Designing an antibody Fv against a Lysinibacillus phage minor head protein

This site on a Lysinibacillus phage minor head protein poses a mixed chemical problem. Hydrophobic side chains and exposed backbone lie among acidic and basic residues, so an antibody must cover the greasy patches while satisfying the polar groups it takes away from water.

Target sequence: MTFDRQQVAKEKLEKAQKANSEGVLMSFSVNTMLDERVRPECAKFEGSKASVEDAIIGVNHPPFYKDCRCFATYSIEGIQKK

Starting Fv: VH: QVQLVQSGAEVKKPGSSVKVSCKASGGTLSNSAISWVRQAPGQGLEWMGWINLVLDTANYAQKFQGRVIITADESSNTAYMELNSLKSEDTAVYYCAKIGAHPDSSDPRRPTPVIDIWGQGTMVTVSS VL: DIVLTQTPLSLPVSLGDQASISCRSSQSLLYSNGNNRLHWYLQKPGQSPKLLIYKVSNRASGVPDRFSGSGSGTDFTLKISRVEAEDLGVYFCSQLDQEYGATFGAGTKLELK

In silico complex, binder last:
Amino acid sequence: MTFDRQQVAKEKLEKAQKANSEGVLMSFSVNTMLDERVRPECAKFEGSKASVEDAIIGVNHPPFYKDCRCFATYSIEGIQKK
Amino acid sequence: QVQLVQSGAEVKKPGSSVKVSCKASGGTLSNSAISWVRQAPGQGLEWMGWINLVLDTANYAQKFQGRVIITADESSNTAYMELNSLKSEDTAVYYCAKIGAHPDSSDPRRPTPVIDIWGQGTMVTVSS
Amino acid sequence: DIVLTQTPLSLPVSLGDQASISCRSSQSLLYSNGNNRLHWYLQKPGQSPKLLIYKVSNRASGVPDRFSGSGSGTDFTLKISRVEAEDLGVYFCSQLDQEYGATFGAGTKLELK
Repeated sequence: MTFDRQQVAKEKLEKAQKANSEGVLMSFSVNTMLDERVRPECAKFEGSKASVEDAIIGVNHPPFYKDCRCFATYSIEGIQKK
Repeated sequence: QVQLVQSGAEVKKPGSSVKVSCKASGGTLSNSAISWVRQAPGQGLEWMGWINLVLDTANYAQKFQGRVIITADESSNTAYMELNSLKSEDTAVYYCAKIGAHPDSSDPRRPTPVIDIWGQGTMVTVSS
Repeated sequence: DIVLTQTPLSLPVSLGDQASISCRSSQSLLYSNGNNRLHWYLQKPGQSPKLLIYKVSNRASGVPDRFSGSGSGTDFTLKISRVEAEDLGVYFCSQLDQEYGATFGAGTKLELK
């Protein structure tokens, strides 16, 4: 079974961004693997949180590099009336 | 800390192509994206497109679609922009610019992507 | 497509003056959770642009506190409380969006009278 972290992250983010555009306001939080293999460019984002509208994979949303083990979790911040 | 150093000025004939390089030093491009922006003499800034280094995907402004190719070589820490079928109107300074994450002053754990660091620019002159 | 309109295009000043530069967006830049994605750059003569202010009011590292930004939605303002010689150059407002890419205003040239 082939696992593509970049593709999984992209699909999860796109689903959250779609929900956000439909009025379910979404944020993401960055979770690092808490071990000695975590690179500084990932570690600095531990616990960071932002709107899914601000997310750019590789910049503020994991993966931050091609073999990055960090992942995002998503939260509902509210419901926007239209 | 990170600096973007671009290749030198070029003089080109109409119909030819140019490929400008952008090498990062003092850091890596691993948690960034690279945008390309040009500035014709006496004019403002015109976004051409960008490349996401983690996803290996490029997106282009509609005006340049079909004429511009943006690539990166992670092993050399270098991004490239190639512009084809040059016209005199393409005479400009071409900049690479890094998109990085910056903390919010009200909440430092809320990083925002923004173009933060620019290369020195590469003058490309297209004349007969 | 997002269009940013700056006014004025040229702003002659004396050193020590207050200066104010306006940027208007064709679409609201107010995104979810209250973020406005409007940034300011300064291009000094002969130099590449440098980030000055991001997300309306956040000063980039090394930017003095005489620079301030304000606004929301479609209307934004950059103010300089006391213009110094190193502040001369062209100011650009900008936005960055995953869907639309980057957009820049036409620029405001801050120059001596």

All structures and binding outcomes here are computer predictions, not measurements. Numbering is sequential along each chain; binder residues are marked VH or VL, and unmarked residues are the target's. Each round mutates the template, meaning the best design so far.

Round 1 puts tyrosine in place of VL Ser32, which hydrogen-bonds to Glu53. Carrying this mutation, the binder is predicted to attach about as firmly, and the template stays. The tyrosine lies against Leu25, Ser51 and Glu77 and bonds to the Met26 backbone, perhaps offsetting the lost Glu53 bonds.

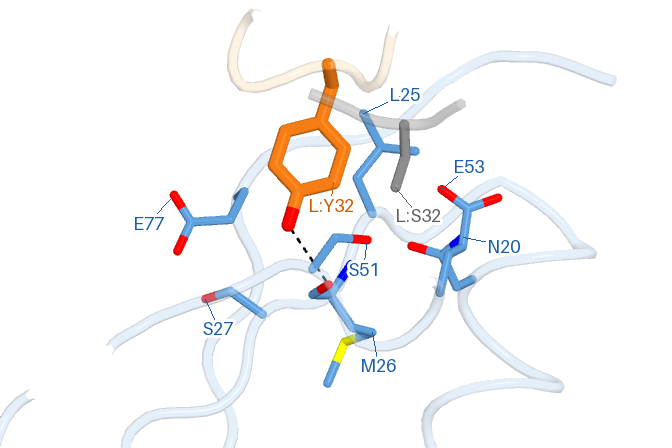
Tyrosine in place of VL Ser32 near Leu25, Met26 and Glu53, with the old side chain gray, the new one orange and target residues blue. These views use one predicted model apiece and draw its polar contacts as dashes; only those that persist from model to model count as bonds in the text.

Round 2 puts aspartate in place of VH Ser30, which grazes Phe64 and Tyr65, and serine in place of VH Thr112, which has no stable contact. Predicted affinity turns out higher, and both mutations enter the template. The aspartate forms a salt bridge with Arg39, despite the like charge of nearby Glu41, and the serine hydrogen-bonds to Asp54. Either new polar pairing could explain the gain.

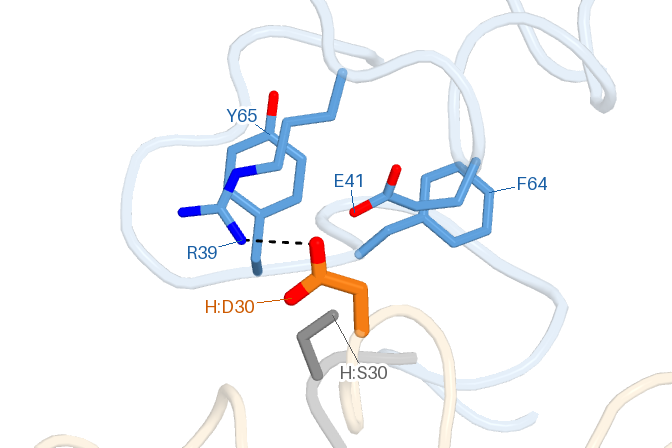
Aspartate in place of VH Ser30, with Arg39, Glu41, Phe64 and Tyr65.

Round 3 puts glutamate in place of VH Ala33, isoleucine in place of VH Val54, glutamine in place of VH Arg109 and tryptophan in place of VH Arg110. The alanine brushes Val59, and the valine rests on Gln6, Gly58 and Pro63 through Tyr65. VH Arg109 pairs backbones with Lys49, which VH Arg110 only skims. Versus the template, the variant is predicted to bind far worse and is dropped. No reliable pose emerges, so contacts cannot explain the loss, though a charge beside hydrophobic Val59 is one suspect.

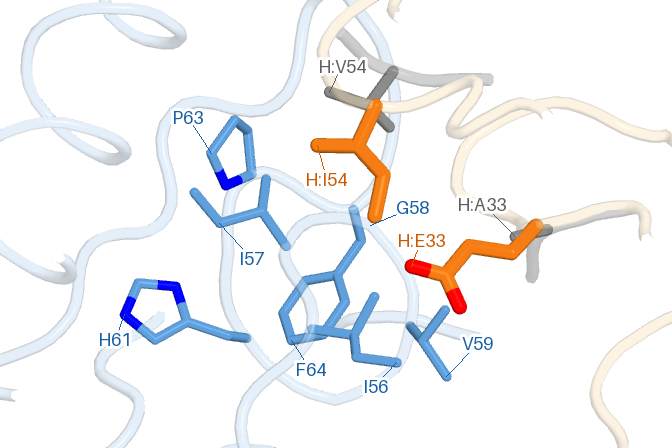
Isoleucine in place of VH Val54 and glutamate in place of VH Ala33, laid onto the template's pose near Gly58, Val59 and Pro63.

Round 4 puts asparagine in place of VL Tyr31, which lies against Glu53 and Asp54 and bonds to the Glu53 backbone. The binder is expected to hold with similar firmness, so the template stands. Asparagine still touches Glu53 and hydrogen-bonds to Asp54, suggesting that this acidic patch does not require a ring.

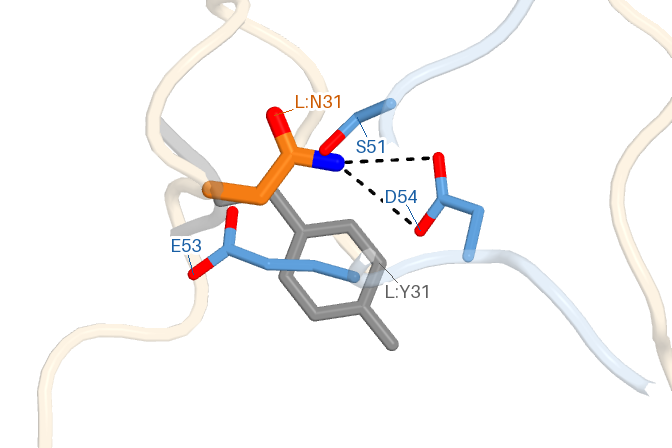
Asparagine in place of VL Tyr31, with Ser51, Glu53 and Asp54.

Round 5 puts glutamine in place of VH Ser32, which pairs backbones with Gly58, and phenylalanine in place of VH Leu55, which touches Gln6 and Ile57. Computed affinity turns out lower, and neither is kept. The phenylalanine additionally reaches Lys10, but the glutamine loses the backbone bond and VH Val54 leaves Gly58. Added bulk at either position may lift the binder off this loop.

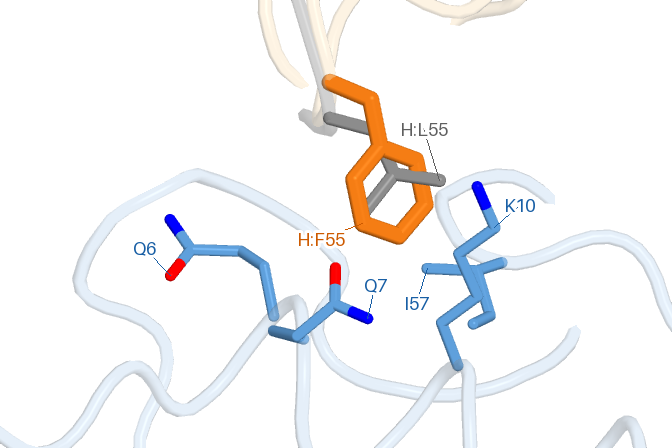
Phenylalanine in place of VH Leu55, with Gln6, Lys10 and Ile57.

Round 6 puts serine in place of both VL Tyr31, still against Glu53 and Asp54, and VL Gln98, which grazes Gln17, Ala55 and Ile56. Versus the template, the pair is predicted to bind about equally well and is set aside. VL Ser31 touches Glu53, while VL Ser98 makes only glancing contacts. Neither original side chain seems essential.

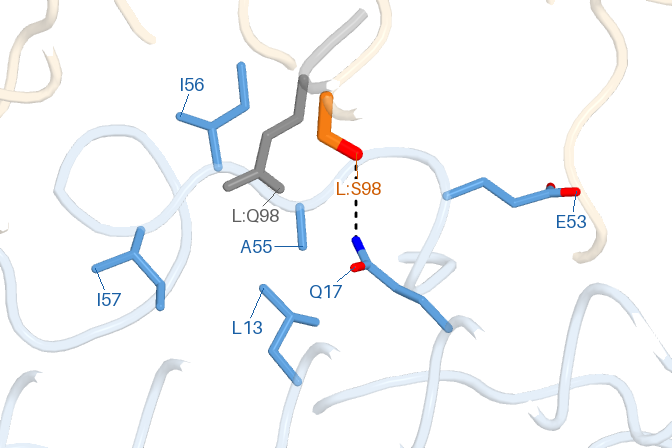
Serine in place of VL Gln98, with Gln17, Ala55 and Ile56.

Round 7 puts isoleucine in place of VH Asn52, which hydrogen-bonds to the Ile57 backbone, and valine in place of VH Ala101, which sits against Phe45, Val59 and Asn60. Carrying these, the binder is predicted to attach far less firmly, and both are discarded. Isoleucine touches Gly58 but cannot make the side-chain hydrogen bond, valine retains only Phe45, and the Arg39 salt bridge disappears. A lost polar anchor, crowding by the branched valine, or both may be responsible.

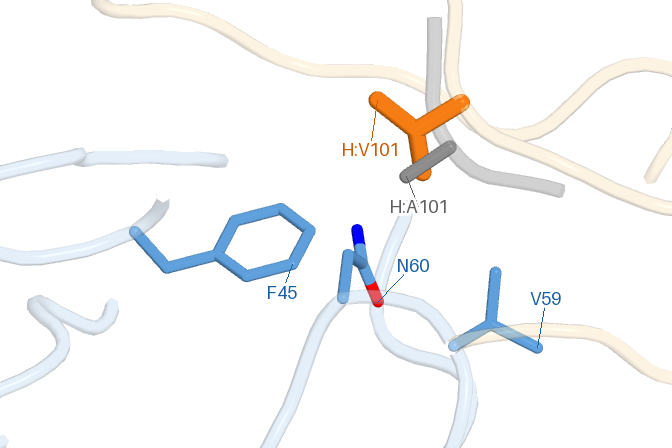
Valine in place of VH Ala101, with Phe45, Val59 and Asn60.

Round 8 puts glycine in place of VH Ser32, the backbone partner of Gly58. Modelled affinity turns out higher, and the glycine joins the template. The backbone bond survives, while a few neighboring contacts lapse. The contacts do not explain the gain, but having no side chain may let the two backbones meet with less strain.

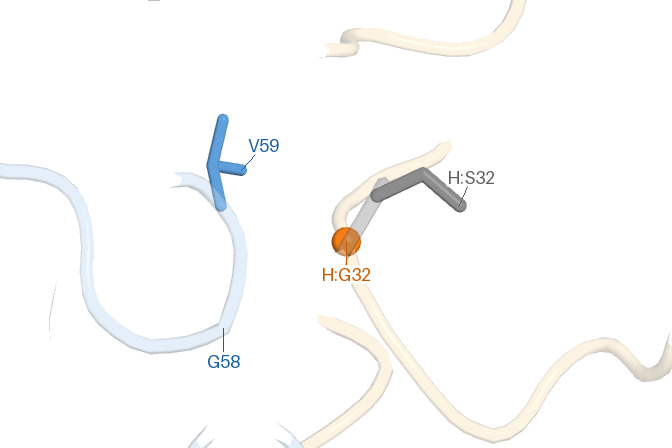
Glycine in place of VH Ser32, with Gly58 and Val59.

Round 9 puts serine in place of VH Asp30, leucine in place of VH Gly32, methionine in place of VH Asp56 and histidine in place of VL Tyr31. The aspartates form salt bridges with Arg39 and Lys66 respectively, the glycine bonds to Gly58, and the tyrosine covers Glu53 and Asp54. Versus the template, this set is predicted to bind far worse and is dropped. Serine bonds to Glu41 and histidine touches Glu53, but the salt bridges and the Gly58 bond are gone. These losses probably add up, though their shares are unknown.

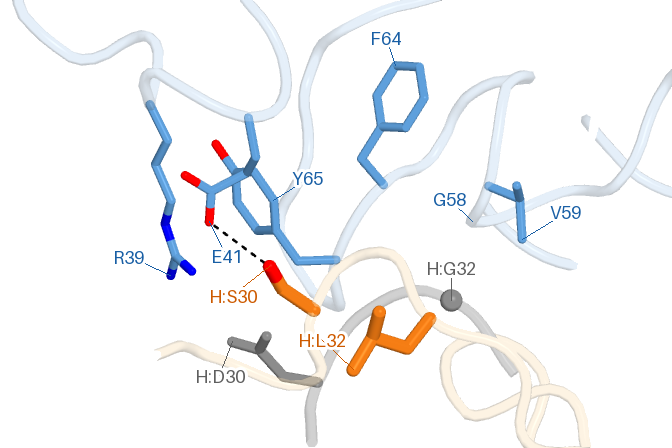
Serine in place of VH Asp30 and leucine in place of VH Gly32, with Arg39, Glu41, Gly58 and Val59.

Round 10 puts methionine in place of VH Pro111, which rests on Phe45 and Ser48 and bonds through its backbone to Asn60. The binder is expected to attach more firmly, and methionine is carried forward. It keeps those contacts, and VH Ala101 now touches Asn60, although VH Pro113 loses some packing. A flexible hydrophobic side chain may fit Phe45 better than proline's rigid ring.

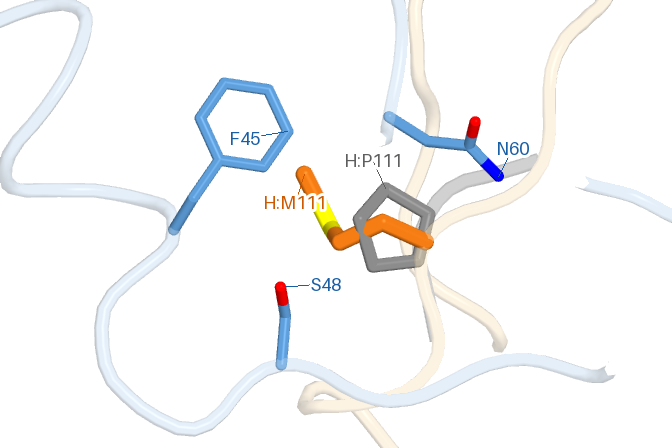
Methionine in place of VH Pro111, with Phe45, Ser48 and Asn60.

Round 11 puts alanine in place of VL Gln98, which in this template hydrogen-bonds to Gln17. Predicted affinity is essentially unchanged, as is the template. Alanine settles against Ile56, apparently an even trade of a polar bond for a small hydrophobic contact.

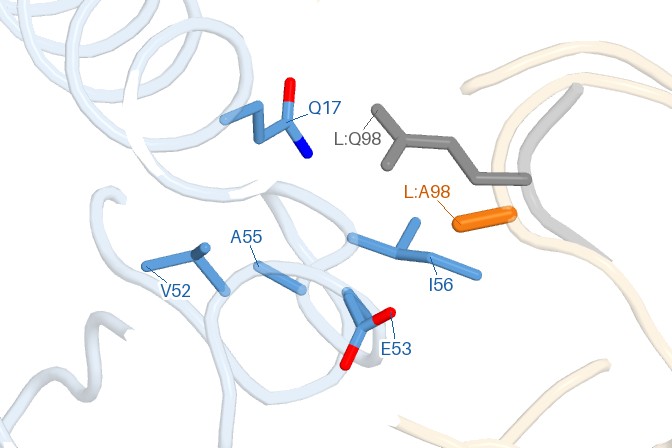
Alanine in place of VL Gln98, with Gln17, Ala55 and Ile56.

Round 12 puts methionine in place of VL Ser32, still bonded to Glu53. Versus the template, it is predicted to bind about as well, and serine stays. Like the earlier tyrosine, methionine reaches Leu25, so packing there seems able to substitute for the Glu53 bonds.

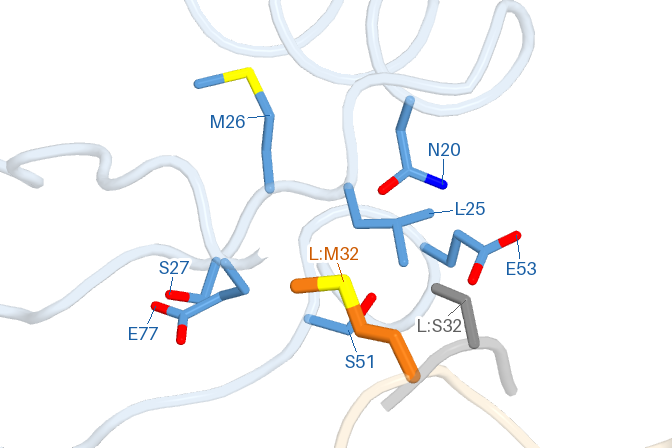
Methionine in place of VL Ser32, with Leu25 and Glu53.

Round 13 puts tryptophan in place of VH Leu55, which lies against Ile57. Carrying it, the binder is predicted to attach less firmly, and leucine is retained. The ring adds Gln6 and Lys10, but VH Val54 leaves Gly58, as it does in round 5. An aromatic side chain here likely displaces its neighbor.

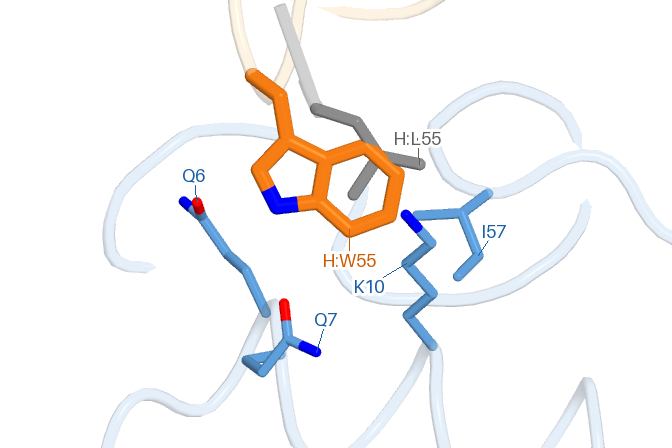
Tryptophan in place of VH Leu55, with Gln6, Lys10 and Ile57.

Round 14 puts valine in place of VH Ala33, asparagine in place of VL Tyr31, alanine in place of VL Gln98 and lysine in place of VL Glu99. The old residues respectively graze Val59, touch Glu53, bond to Gln17 and make no lasting contact. Computed affinity turns out higher, and all four enter the template. Valine packs against Val59, asparagine bonds to Asp54, alanine meets Asp54 and Ile56, and lysine finds no steady partner. The asparagine and alanine are each neutral alone, so the gain may come from the valine's packing, the charge reversal or the combination.

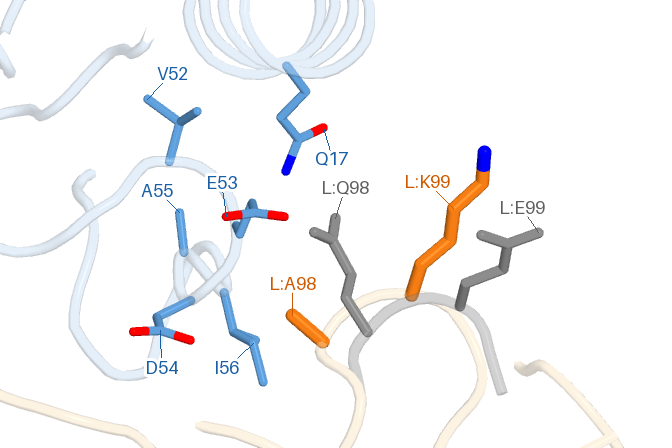
Alanine in place of VL Gln98 and lysine in place of VL Glu99, with Glu53, Asp54 and Ile56.

Round 15 puts valine in place of VH Thr28, tyrosine in place of VH Asn52, leucine in place of VH Ile99 and glycine in place of VL Ala98. The threonine has no stable contact, the asparagine bonds to the Ile57 backbone, the isoleucine touches Val59, and the alanine touches Asp54 and Ile56. Versus the template, the variant is predicted to bind worse and is not kept. Valine stays free and leucine keeps Val59, but glycine loses packing, tyrosine trades the Ile57 bond for contact with Ile56, and VH Asp56 releases Lys66. As in round 7, replacing VH Asn52 is a plausible but unisolated cause.

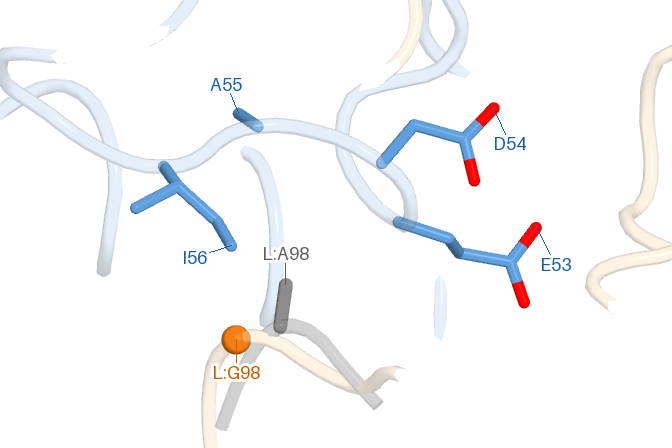
Glycine in place of VL Ala98, with Asp54, Ala55 and Ile56.

The best design is that of round 14, predicted to bind far better than the start through a confidently modelled interface. It carries VH Asp30, Gly32, Val33, Met111 and Ser112, and VL Asn31, Ala98 and Lys99.

Final Fv: VH: QVQLVQSGAEVKKPGSSVKVSCKASGGTLDNGVISWVRQAPGQGLEWMGWINLVLDTANYAQKFQGRVIITADESSNTAYMELNSLKSEDTAVYYCAKIGAHPDSSDPRRMSPVIDIWGQGTMVTVSS VL: DIVLTQTPLSLPVSLGDQASISCRSSQSLLNSNGNNRLHWYLQKPGQSPKLLIYKVSNRASGVPDRFSGSGSGTDFTLKISRVEAEDLGVYFCSQLDAKYGATFGAGTKLELK

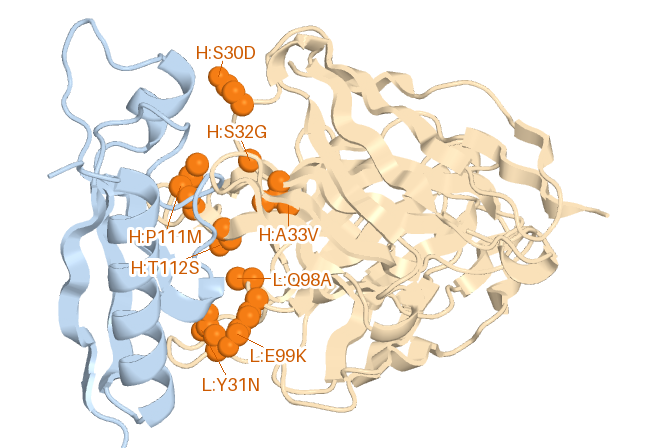
The final complex, with the target pale blue, the binder pale orange and side chains that differ from the start as orange spheres.

The predictions favor a close fit to the target loop from Ile56 to Asn60. That means glycine at VH 32 against Gly58, asparagine at VH 52 for the Ile57 backbone, and modest aliphatic side chains at VH 33, 54, 55, 99 and 101. Methionine at VH 111 suits Phe45, and the favored designs keep acids at VH 30 and 56 for Arg39 and Lys66. VL 31, 32 and 98 tolerate varied side chains. The predictions argue against aromatic rings at VH 55 and, less certainly because the mutations come in groups, against bulk at VH 32 or 101, charge at VH 33, and giving up VH Asn52 or the salt bridges.